# A minibinder for a death-on-curing family toxin

An arginine projects from a helix of the target, next to a phenylalanine and a leucine, placing a positive charge at the edge of a hydrophobic patch. The target is a type II toxin-antitoxin system death-on-curing family toxin from Thermoleophilia, possibly one domain of it, and the binder has 91 residues.

Target sequence: MIPRWRPTVEDYLDLAAVVLDTEHGTLARLPRAALAESAVEAPFASFGGQEAYPDLVEQAAVLVEHLVQNHPLPDGNKRAGFLMAARFLEANGRPWGPQDVERDAGLIEELAAGRVSRAAVTAWITERSG

Starting binder: MVTLEEIISAVLFSPERGSPQEVLRRRGITLDDFEEVVEAQFRRYRSEPSRESILFVLRLLLAPFLGRAPAGIEVDERNWRRYLRRIRRRQ

Structure prediction before any mutation:
Amino acid sequence: MIPRWRPTVEDYLDLAAVVLDTEHGTLARLPRAALAESAVEAPFASFGGQEAYPDLVEQAAVLVEHLVQNHPLPDGNKRAGFLMAARFLEANGRPWGPQDVERDAGLIEELAAGRVSRAAVTAWITERSG
Amino acid sequence: MVTLEEIISAVLFSPERGSPQEVLRRRGITLDDFEEVVEAQFRRYRSEPSRESILFVLRLLLAPFLGRAPAGIEVDERNWRRYLRRIRRRQ
């Protein structure tokens, strides 16, 4: 049995550095970098030994929601958040990526504004046509 | 001169209709452009611990040029160049 891979804030900052065409160290020094740590940890929260989000797809939804909404980067939070969730899913055997550019853009914009439910995000991840 | 940011923008969250493949085609961004971007990224990040993040982004961006997700490819800088040459021979 292979344990579920969990991203670290370092994994996120490395990915964000690629997205922003900058260096990991530059991003790590930003005051809001700590907001990325809480976002990366949120999917794996537990209470009394019980995982809040045991489902892989729901964990990915929590991950992208928090990374986009916590706004840890000066720019590119939507792109970096999407890519981090996609990497998380791929590393755990569920490849996910862009399929319909305009529709995906609309969904991520609504997510950023806090106007989509968790169920809508998990459906977005699950119902992707190839 | 196409940049990685331009490719990411075309594939993710642009206002254009269609699949990422269709958007890339419409913008005239080719596999040759992508290969140049890949080479530039490896030159820039030669000693960086973020090589795995670079490889992930490149794998994800490759799918639109192929019209499907590449299955289970573990690549490094060396394998990536060989992989791109193989793809070109098939097209």

That arginine is target R79. The binder's first helix lies against it and target F82, while the fourth helix covers target V18, L83 and R87. Every structure and outcome here comes from computational prediction, and nothing has been measured. Each trial mutates the current lead, initially the starting binder, and is compared with it.

## The first helix and its surroundings

Trial 1 makes L4E in the first helix, where the leucine only grazes target V18. The predicted bottom line is much poorer binding. No reliable complex emerges, so the cause is uncertain, but a glutamate may be ill suited to a spot near the hydrophobic V18 and acidic D21 of the target.

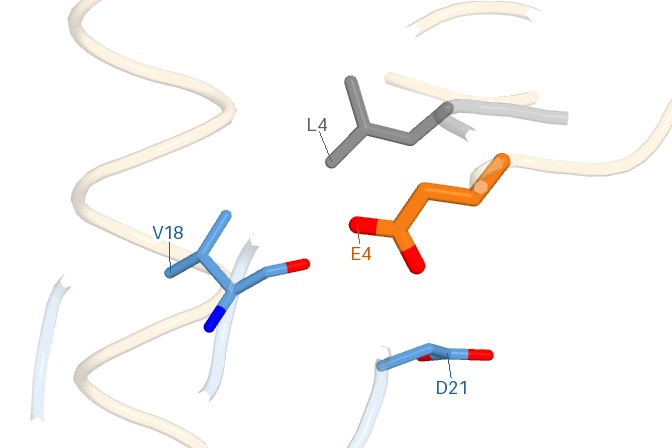
L4E laid onto the earlier design's pose near target V18 and D21, with the old side chain gray, the new one orange and target residues blue. Throughout, dashed lines are the polar contacts of just the one model drawn; a bond that most other predictions lack is treated as absent in the text.

Trial 2 combines R17I and F56L. Binder R17, in a loop, brushes target E102, and F56, in the fourth helix, rests against target L83, A86, R87 and E90. Introduce both and the prediction is a steep decline in binding. The binder has no dependable placement. Losing the broad aromatic ring is a plausible cause, though the mutations are not separated.

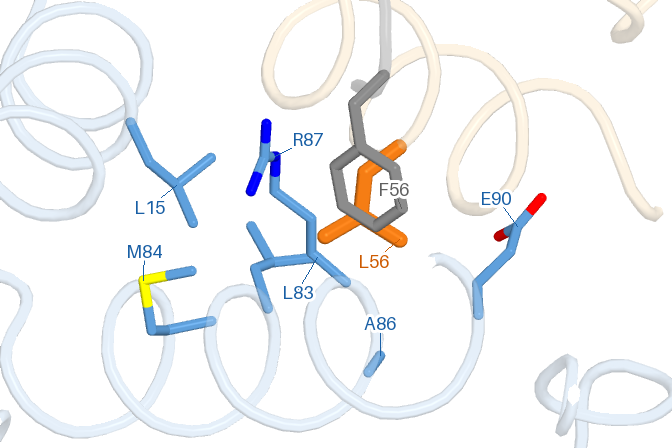
F56L with target L83, A86, R87 and E90.

Trial 3 makes L12V, shortening a first-helix side chain that meets target R79, F82, L83 and P98. The mutation appears inconsequential for predicted binding. Valine keeps only F82, while binder L4 settles against target V18. The leucine's full reach seems dispensable, and the lead is unchanged.

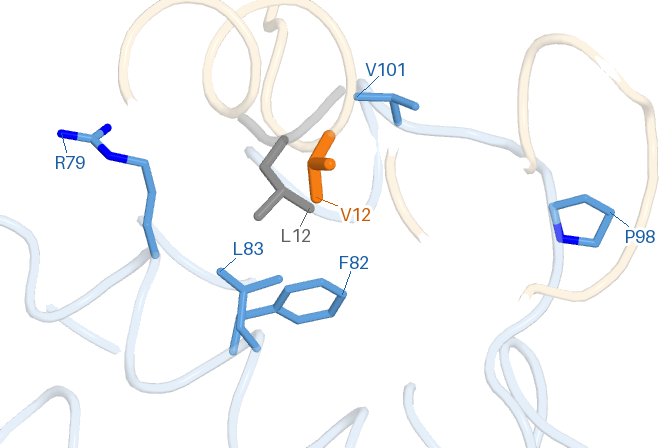
L12V with target R79, F82, L83 and P98.

Trial 4 pairs L12E with F13Y. Next to the same leucine, binder F13 touches target K78, R79, F82, D104, A105 and I108. Introduced into this binder, the pair is a major setback for predicted binding. Tyrosine keeps much of the ring's contact, but glutamate only skims target F82 and L83. A charge beside this hydrophobic patch is the likelier problem, although the added hydroxyl may contribute.

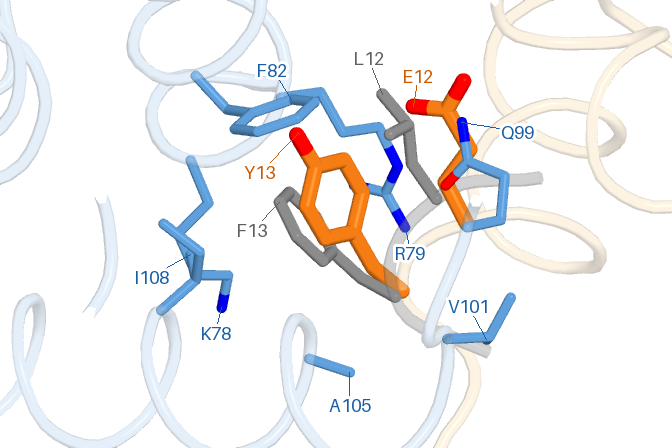
L12E and F13Y with target R79, F82, V101, A105 and I108.

Trial 5 makes S14N in the following loop, where serine lightly touches target V101, E102 and A105. For this binder, the mutation is predicted to hinder binding severely. No credible complex forms, which such faint contacts do not explain. The loop may need serine to hold its shape.

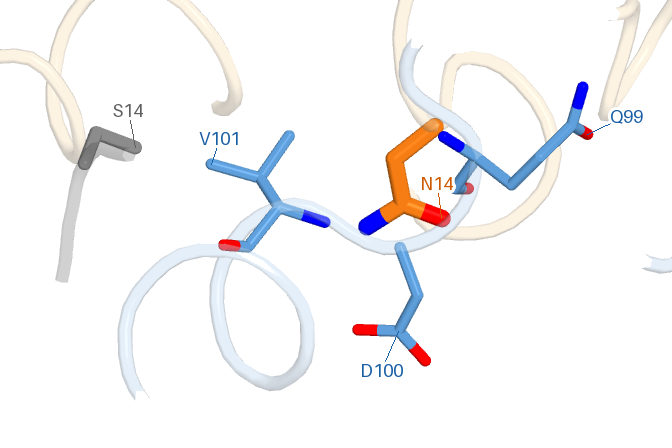
S14N laid onto the earlier design's pose near target Q99, D100 and V101.

## The fourth helix and its neighbors

Trial 6 makes I54L in the fourth helix, where isoleucine just reaches target V18. The bottom line is improved predicted binding, and the variant becomes the current lead. Leucine sits properly against V18, probably because branching farther from the backbone suits the gap. The interface also shifts: binder L4 meets V18 and binder Q41 hydrogen-bonds to target D21, while binder L12 withdraws from target R79, F82 and L83.

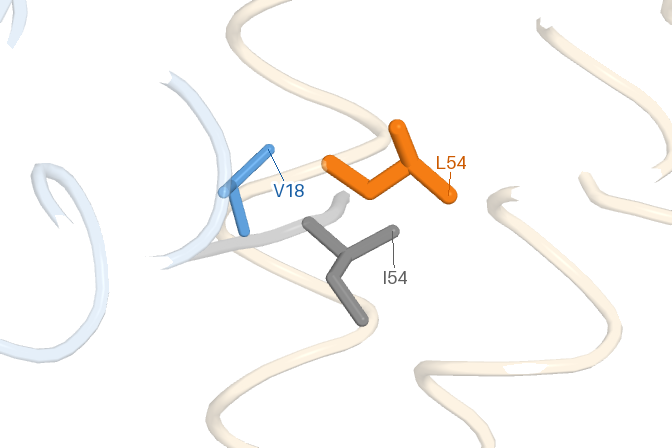
I54L with target V18.

Trial 7 combines P20E and R59L. Binder P20, in the second helix, now has no lasting target contact, and R59, in the fourth, forms a salt bridge with target E90. Introduce these and predicted binding falls sharply. The complex cannot be placed with confidence. Leucine cannot replace the charge pair, but removing the proline could also disturb the binder's fold.

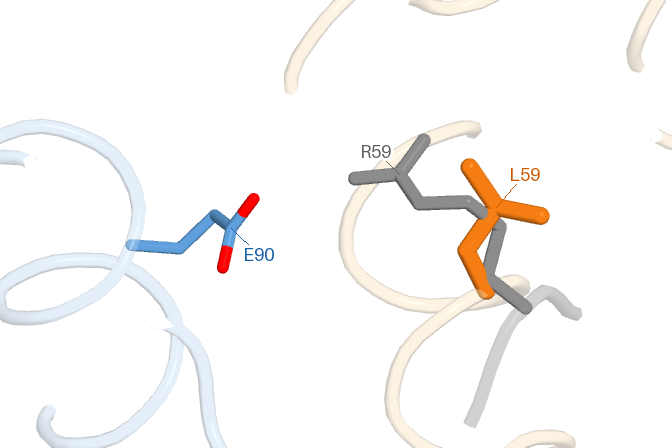
R59L with target E90.

Trial 8 pairs R44Q with F56V. Binder R44, in the third helix, makes a salt bridge and a backbone hydrogen bond with target D21, while F56 covers target L83, A86, R87 and E90. The pair appears strongly detrimental to predicted binding. Glutamine bonds to the backbone of target T22 instead, and valine retains only R87. Uncovering the hydrophobic L83 and A86 may be costly, but neither mutation is isolated here.

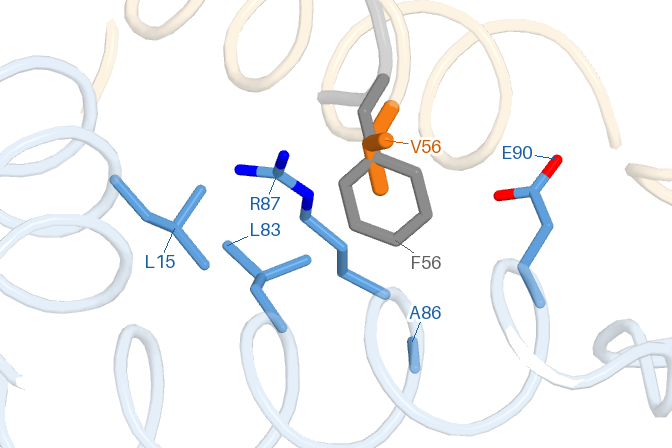
F56V with target L15, L83, A86, R87 and E90.

Trial 9 combines V11K and P20V. Binder V11, in the first helix, grazes target V101, and P20 makes no consistent contact. In this binder, the pair is a large predicted setback for binding. There is no trustworthy complex to inspect. Both proline replacements accompany heavy losses, hinting at a structural role, though each comes with another mutation.

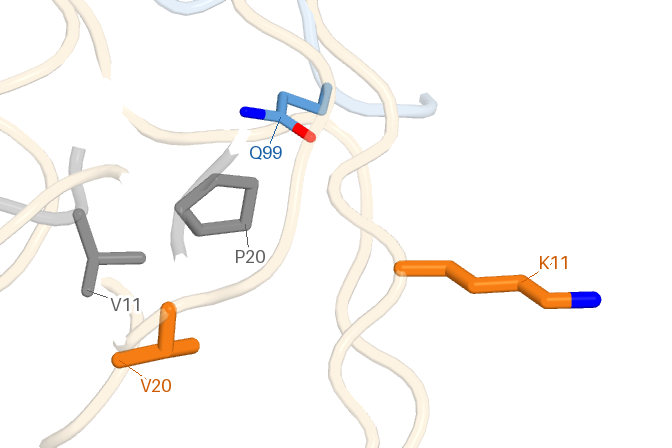
V11K and P20V laid onto the earlier design's pose near target Q99.

Trial 10 makes S53A and F56L in the fourth helix. The serine touches target L15 and hydrogen-bonds to target R87, which the F56 ring also meets along with L83, A86 and E90. For this binder, the pair hinders predicted binding. Alanine keeps L15 but loses the hydrogen bond, and leucine holds only R87. Every variant that shrinks F56 fares worse, suggesting that the ring is needed to span this surface.

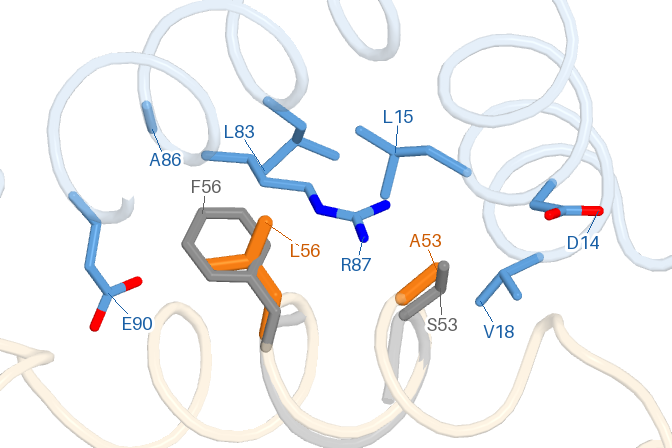
S53A and F56L with target L15, L83, A86, R87 and E90.

## The rim of the interface

Trial 11 combines V11A and Q41E. The valine is in marginal contact with target V101, and the third-helix glutamine hydrogen-bonds to target D21. The predicted bottom line is essentially unaffected binding, so the lead stays. Alanine still grazes V101, and glutamate brings a like charge near D21. Solvent may soften that repulsion, or new contacts from binder F13 to target L83 and I108 may offset it.

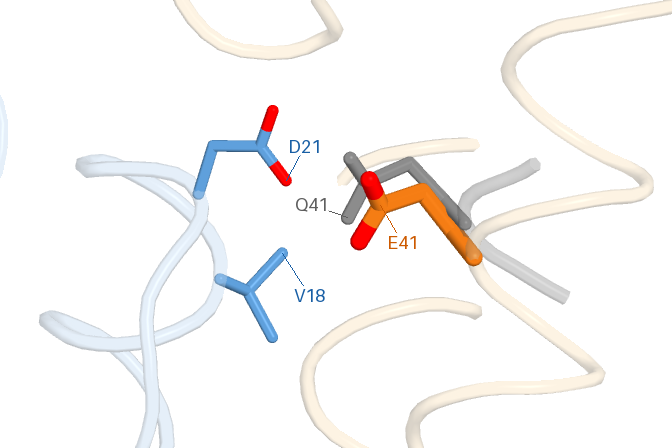
Q41E with target V18 and D21.

Trial 12 makes V11Y alone, replacing the valine that brushes target V101. Introduce it and what you get is a predicted decline in binding. The new residue gains a backbone hydrogen bond with target Q99, so the contacts do not explain the loss. With alanine tolerated and lysine part of a poorer variant, this position may favor small side chains.

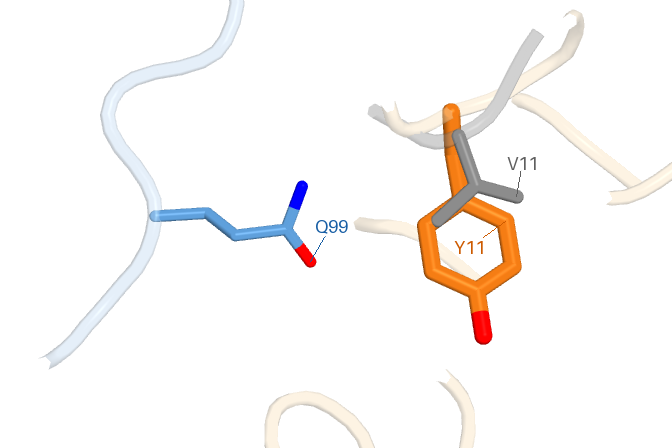
V11Y with target Q99.

Trial 13 makes A71S in the loop after the fourth helix, where alanine lies against target P95. The mutation appears inconsequential for predicted binding and is not kept. Serine holds the same contact, suggesting that this edge has room for a small polar group.

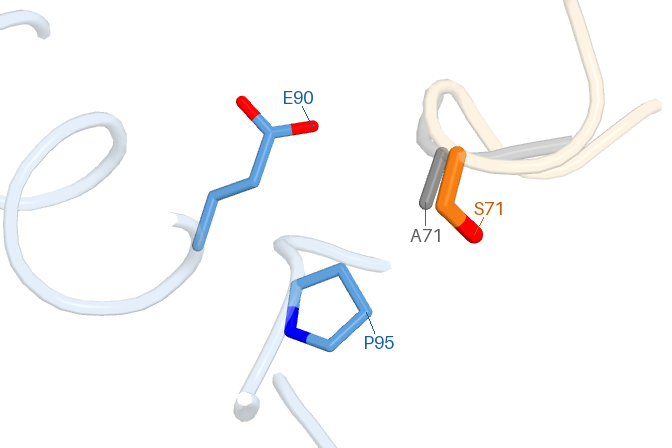
A71S with target E90 and P95.

Trial 14 makes R44E, reversing the charge that pairs with target D21 beside a hydrogen bond to its backbone. Introduced into this binder, it is a neutral change for predicted binding, and the lead stands. Glutamate loses both interactions and sits near the like-charged D21. The salt bridge evidently contributes little, perhaps because water competes for it, which points toward F56V as the larger problem in trial 8.

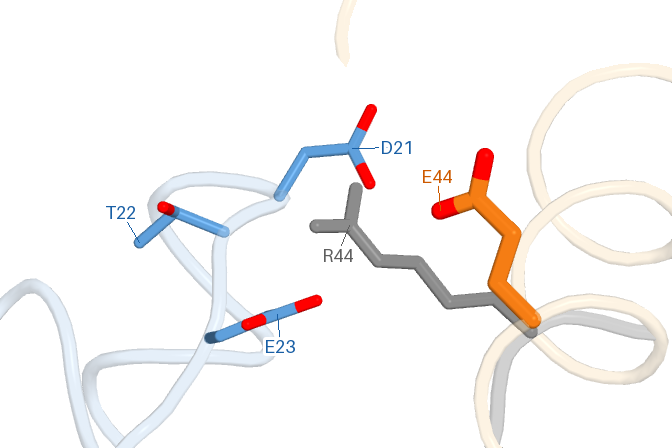
R44E with target D21, T22 and E23.

Trial 15 pairs E5L with I8E in the first helix. Binder E5 forms a salt bridge with target R79, close to the acidic target D75, and I8 nestles against target V19 and R79. For this binder, the pair is predicted to hinder binding. Leucine touches R79 without pairing with its charge, and the new glutamate keeps only V19. The original arrangement seems to match the surface better, though either mutation could be responsible.

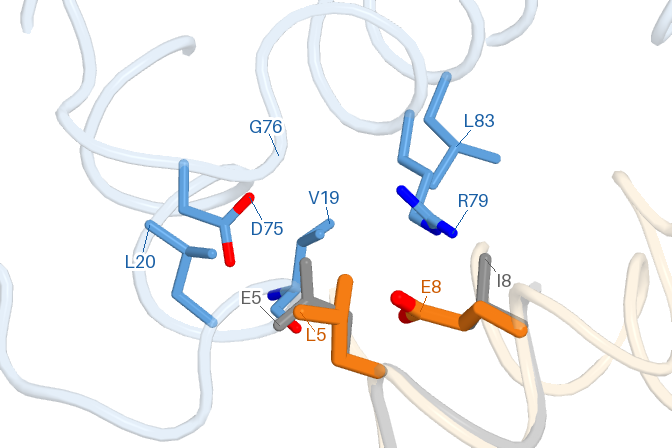
E5L and I8E with target V19, D75 and R79.

## Along the fourth helix and its adjoining loop

Trial 16 combines P49G and S53A near the start of the fourth helix. The proline skims target D14, while the serine touches target L15 and hydrogen-bonds to target R87. The bottom line is better predicted binding, and both mutations enter the current lead. Glycine lightly touches D14 and R87, alanine rests against D14 and L15, and binder E52 gains a salt bridge to R87. Smaller residues may let the helix settle and give R87 a new partner. Neither mutation earns sole credit, but the result suggests that F56L drove the loss in trial 10.

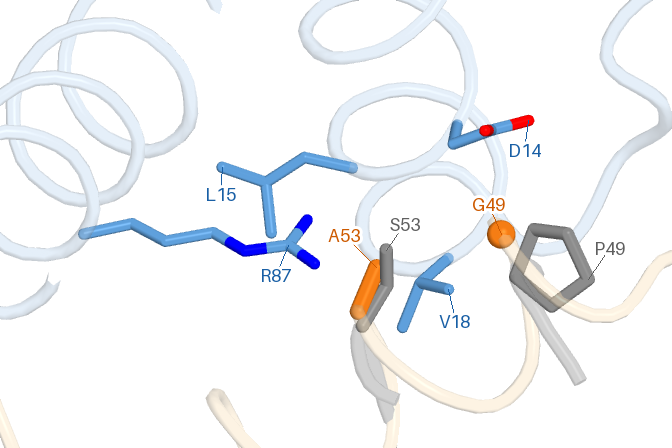
P49G and S53A with target D14, L15, V18 and R87.

Trial 17 makes two loop mutations, R17T and A69S. Binder R17 now forms a salt bridge with target E102, and A69 lies against target G97. Introduce both and there is no real shift in predicted binding, so neither is kept. Threonine has no persistent contact, serine grazes target W96, and binder R44 gains a salt bridge to target E23. The E102 pairing seems expendable.

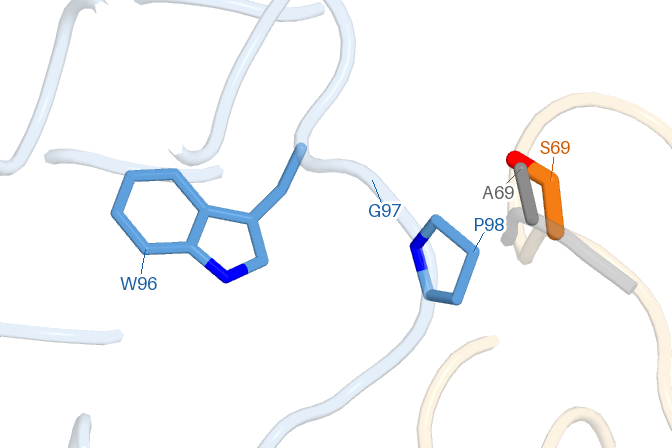
A69S with target W96, G97 and P98.

Trial 18 pairs S50L with A69S. Binder S50, in the fourth helix, hydrogen-bonds to target D14, and A69 touches target G97. The pair appears to make little difference to predicted binding, leaving the lead as it is. Leucine leans against D14, perhaps compensating for the lost hydrogen bond, while serine brushes target W96, G97 and P98.

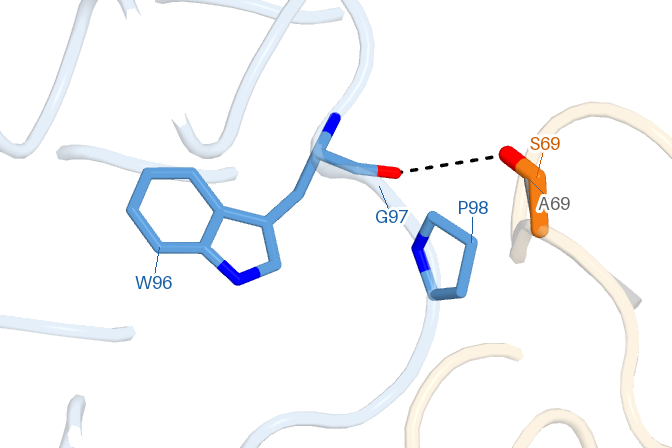
A69S with target W96, G97 and P98.

Trial 19 makes L60F in the fourth helix, where leucine now only just reaches target F82, L83 and Q99. Introduced into this binder, it is a predicted improvement for binding and is carried forward. The ring fits against target F82, L83, A86 and W96, probably filling hydrophobic space that leucine leaves open. Binder F56 loses contact with target E90, and binder R44 pairs with target E23.

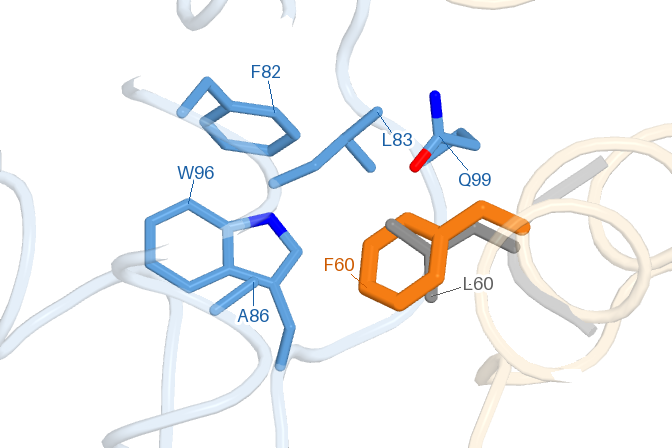
L60F with target F82, L83, A86, W96 and Q99.

## The complete interface

The best design overall comes from trial 19 and carries P49G, S53A, I54L and L60F. Its interface is modelled with confidence, and its predicted binding is far better than that of the starting binder.

Final binder: MVTLEEIISAVLFSPERGSPQEVLRRRGITLDDFEEVVEAQFRRYRSEGSREALLFVLRFLLAPFLGRAPAGIEVDERNWRRYLRRIRRRQ

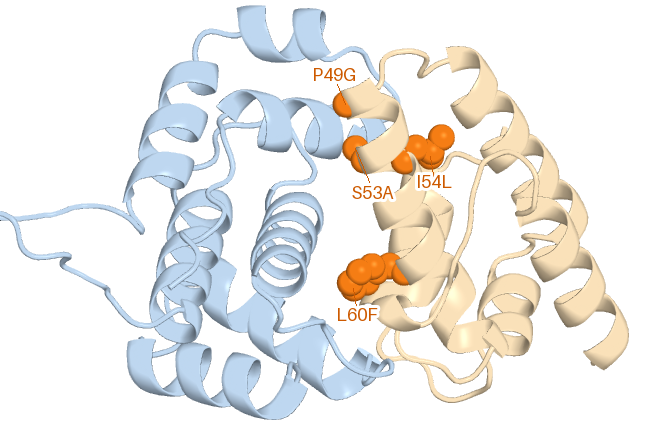
The final complex, with the target pale blue, the binder pale orange and side chains that differ from the start as orange spheres.

The predictions favor a binder whose fourth helix carries close hydrophobic contact. Phenylalanines at binder positions 56 and 60 cover target F82, L83, A86 and W96, while L54 and V57 meet target V18. Small residues at 49 and 53 are favored together beside target D14 and L15. From the first helix, binder L4 adds contact with target V18, and I8 and F13 flank target R79.

Binder E5, E52 and R59 complement target R79, R87 and E90, although their individual value is untested. The polar contacts with target D21 and E102 look more forgiving.

The predictions argue against shrinking binder F56, placing glutamate at 4, adding bulk at 11 or putting asparagine at 14. On the less certain evidence of paired mutations, they also favor keeping binder P20 and avoiding acidic side chains at 8 and 12.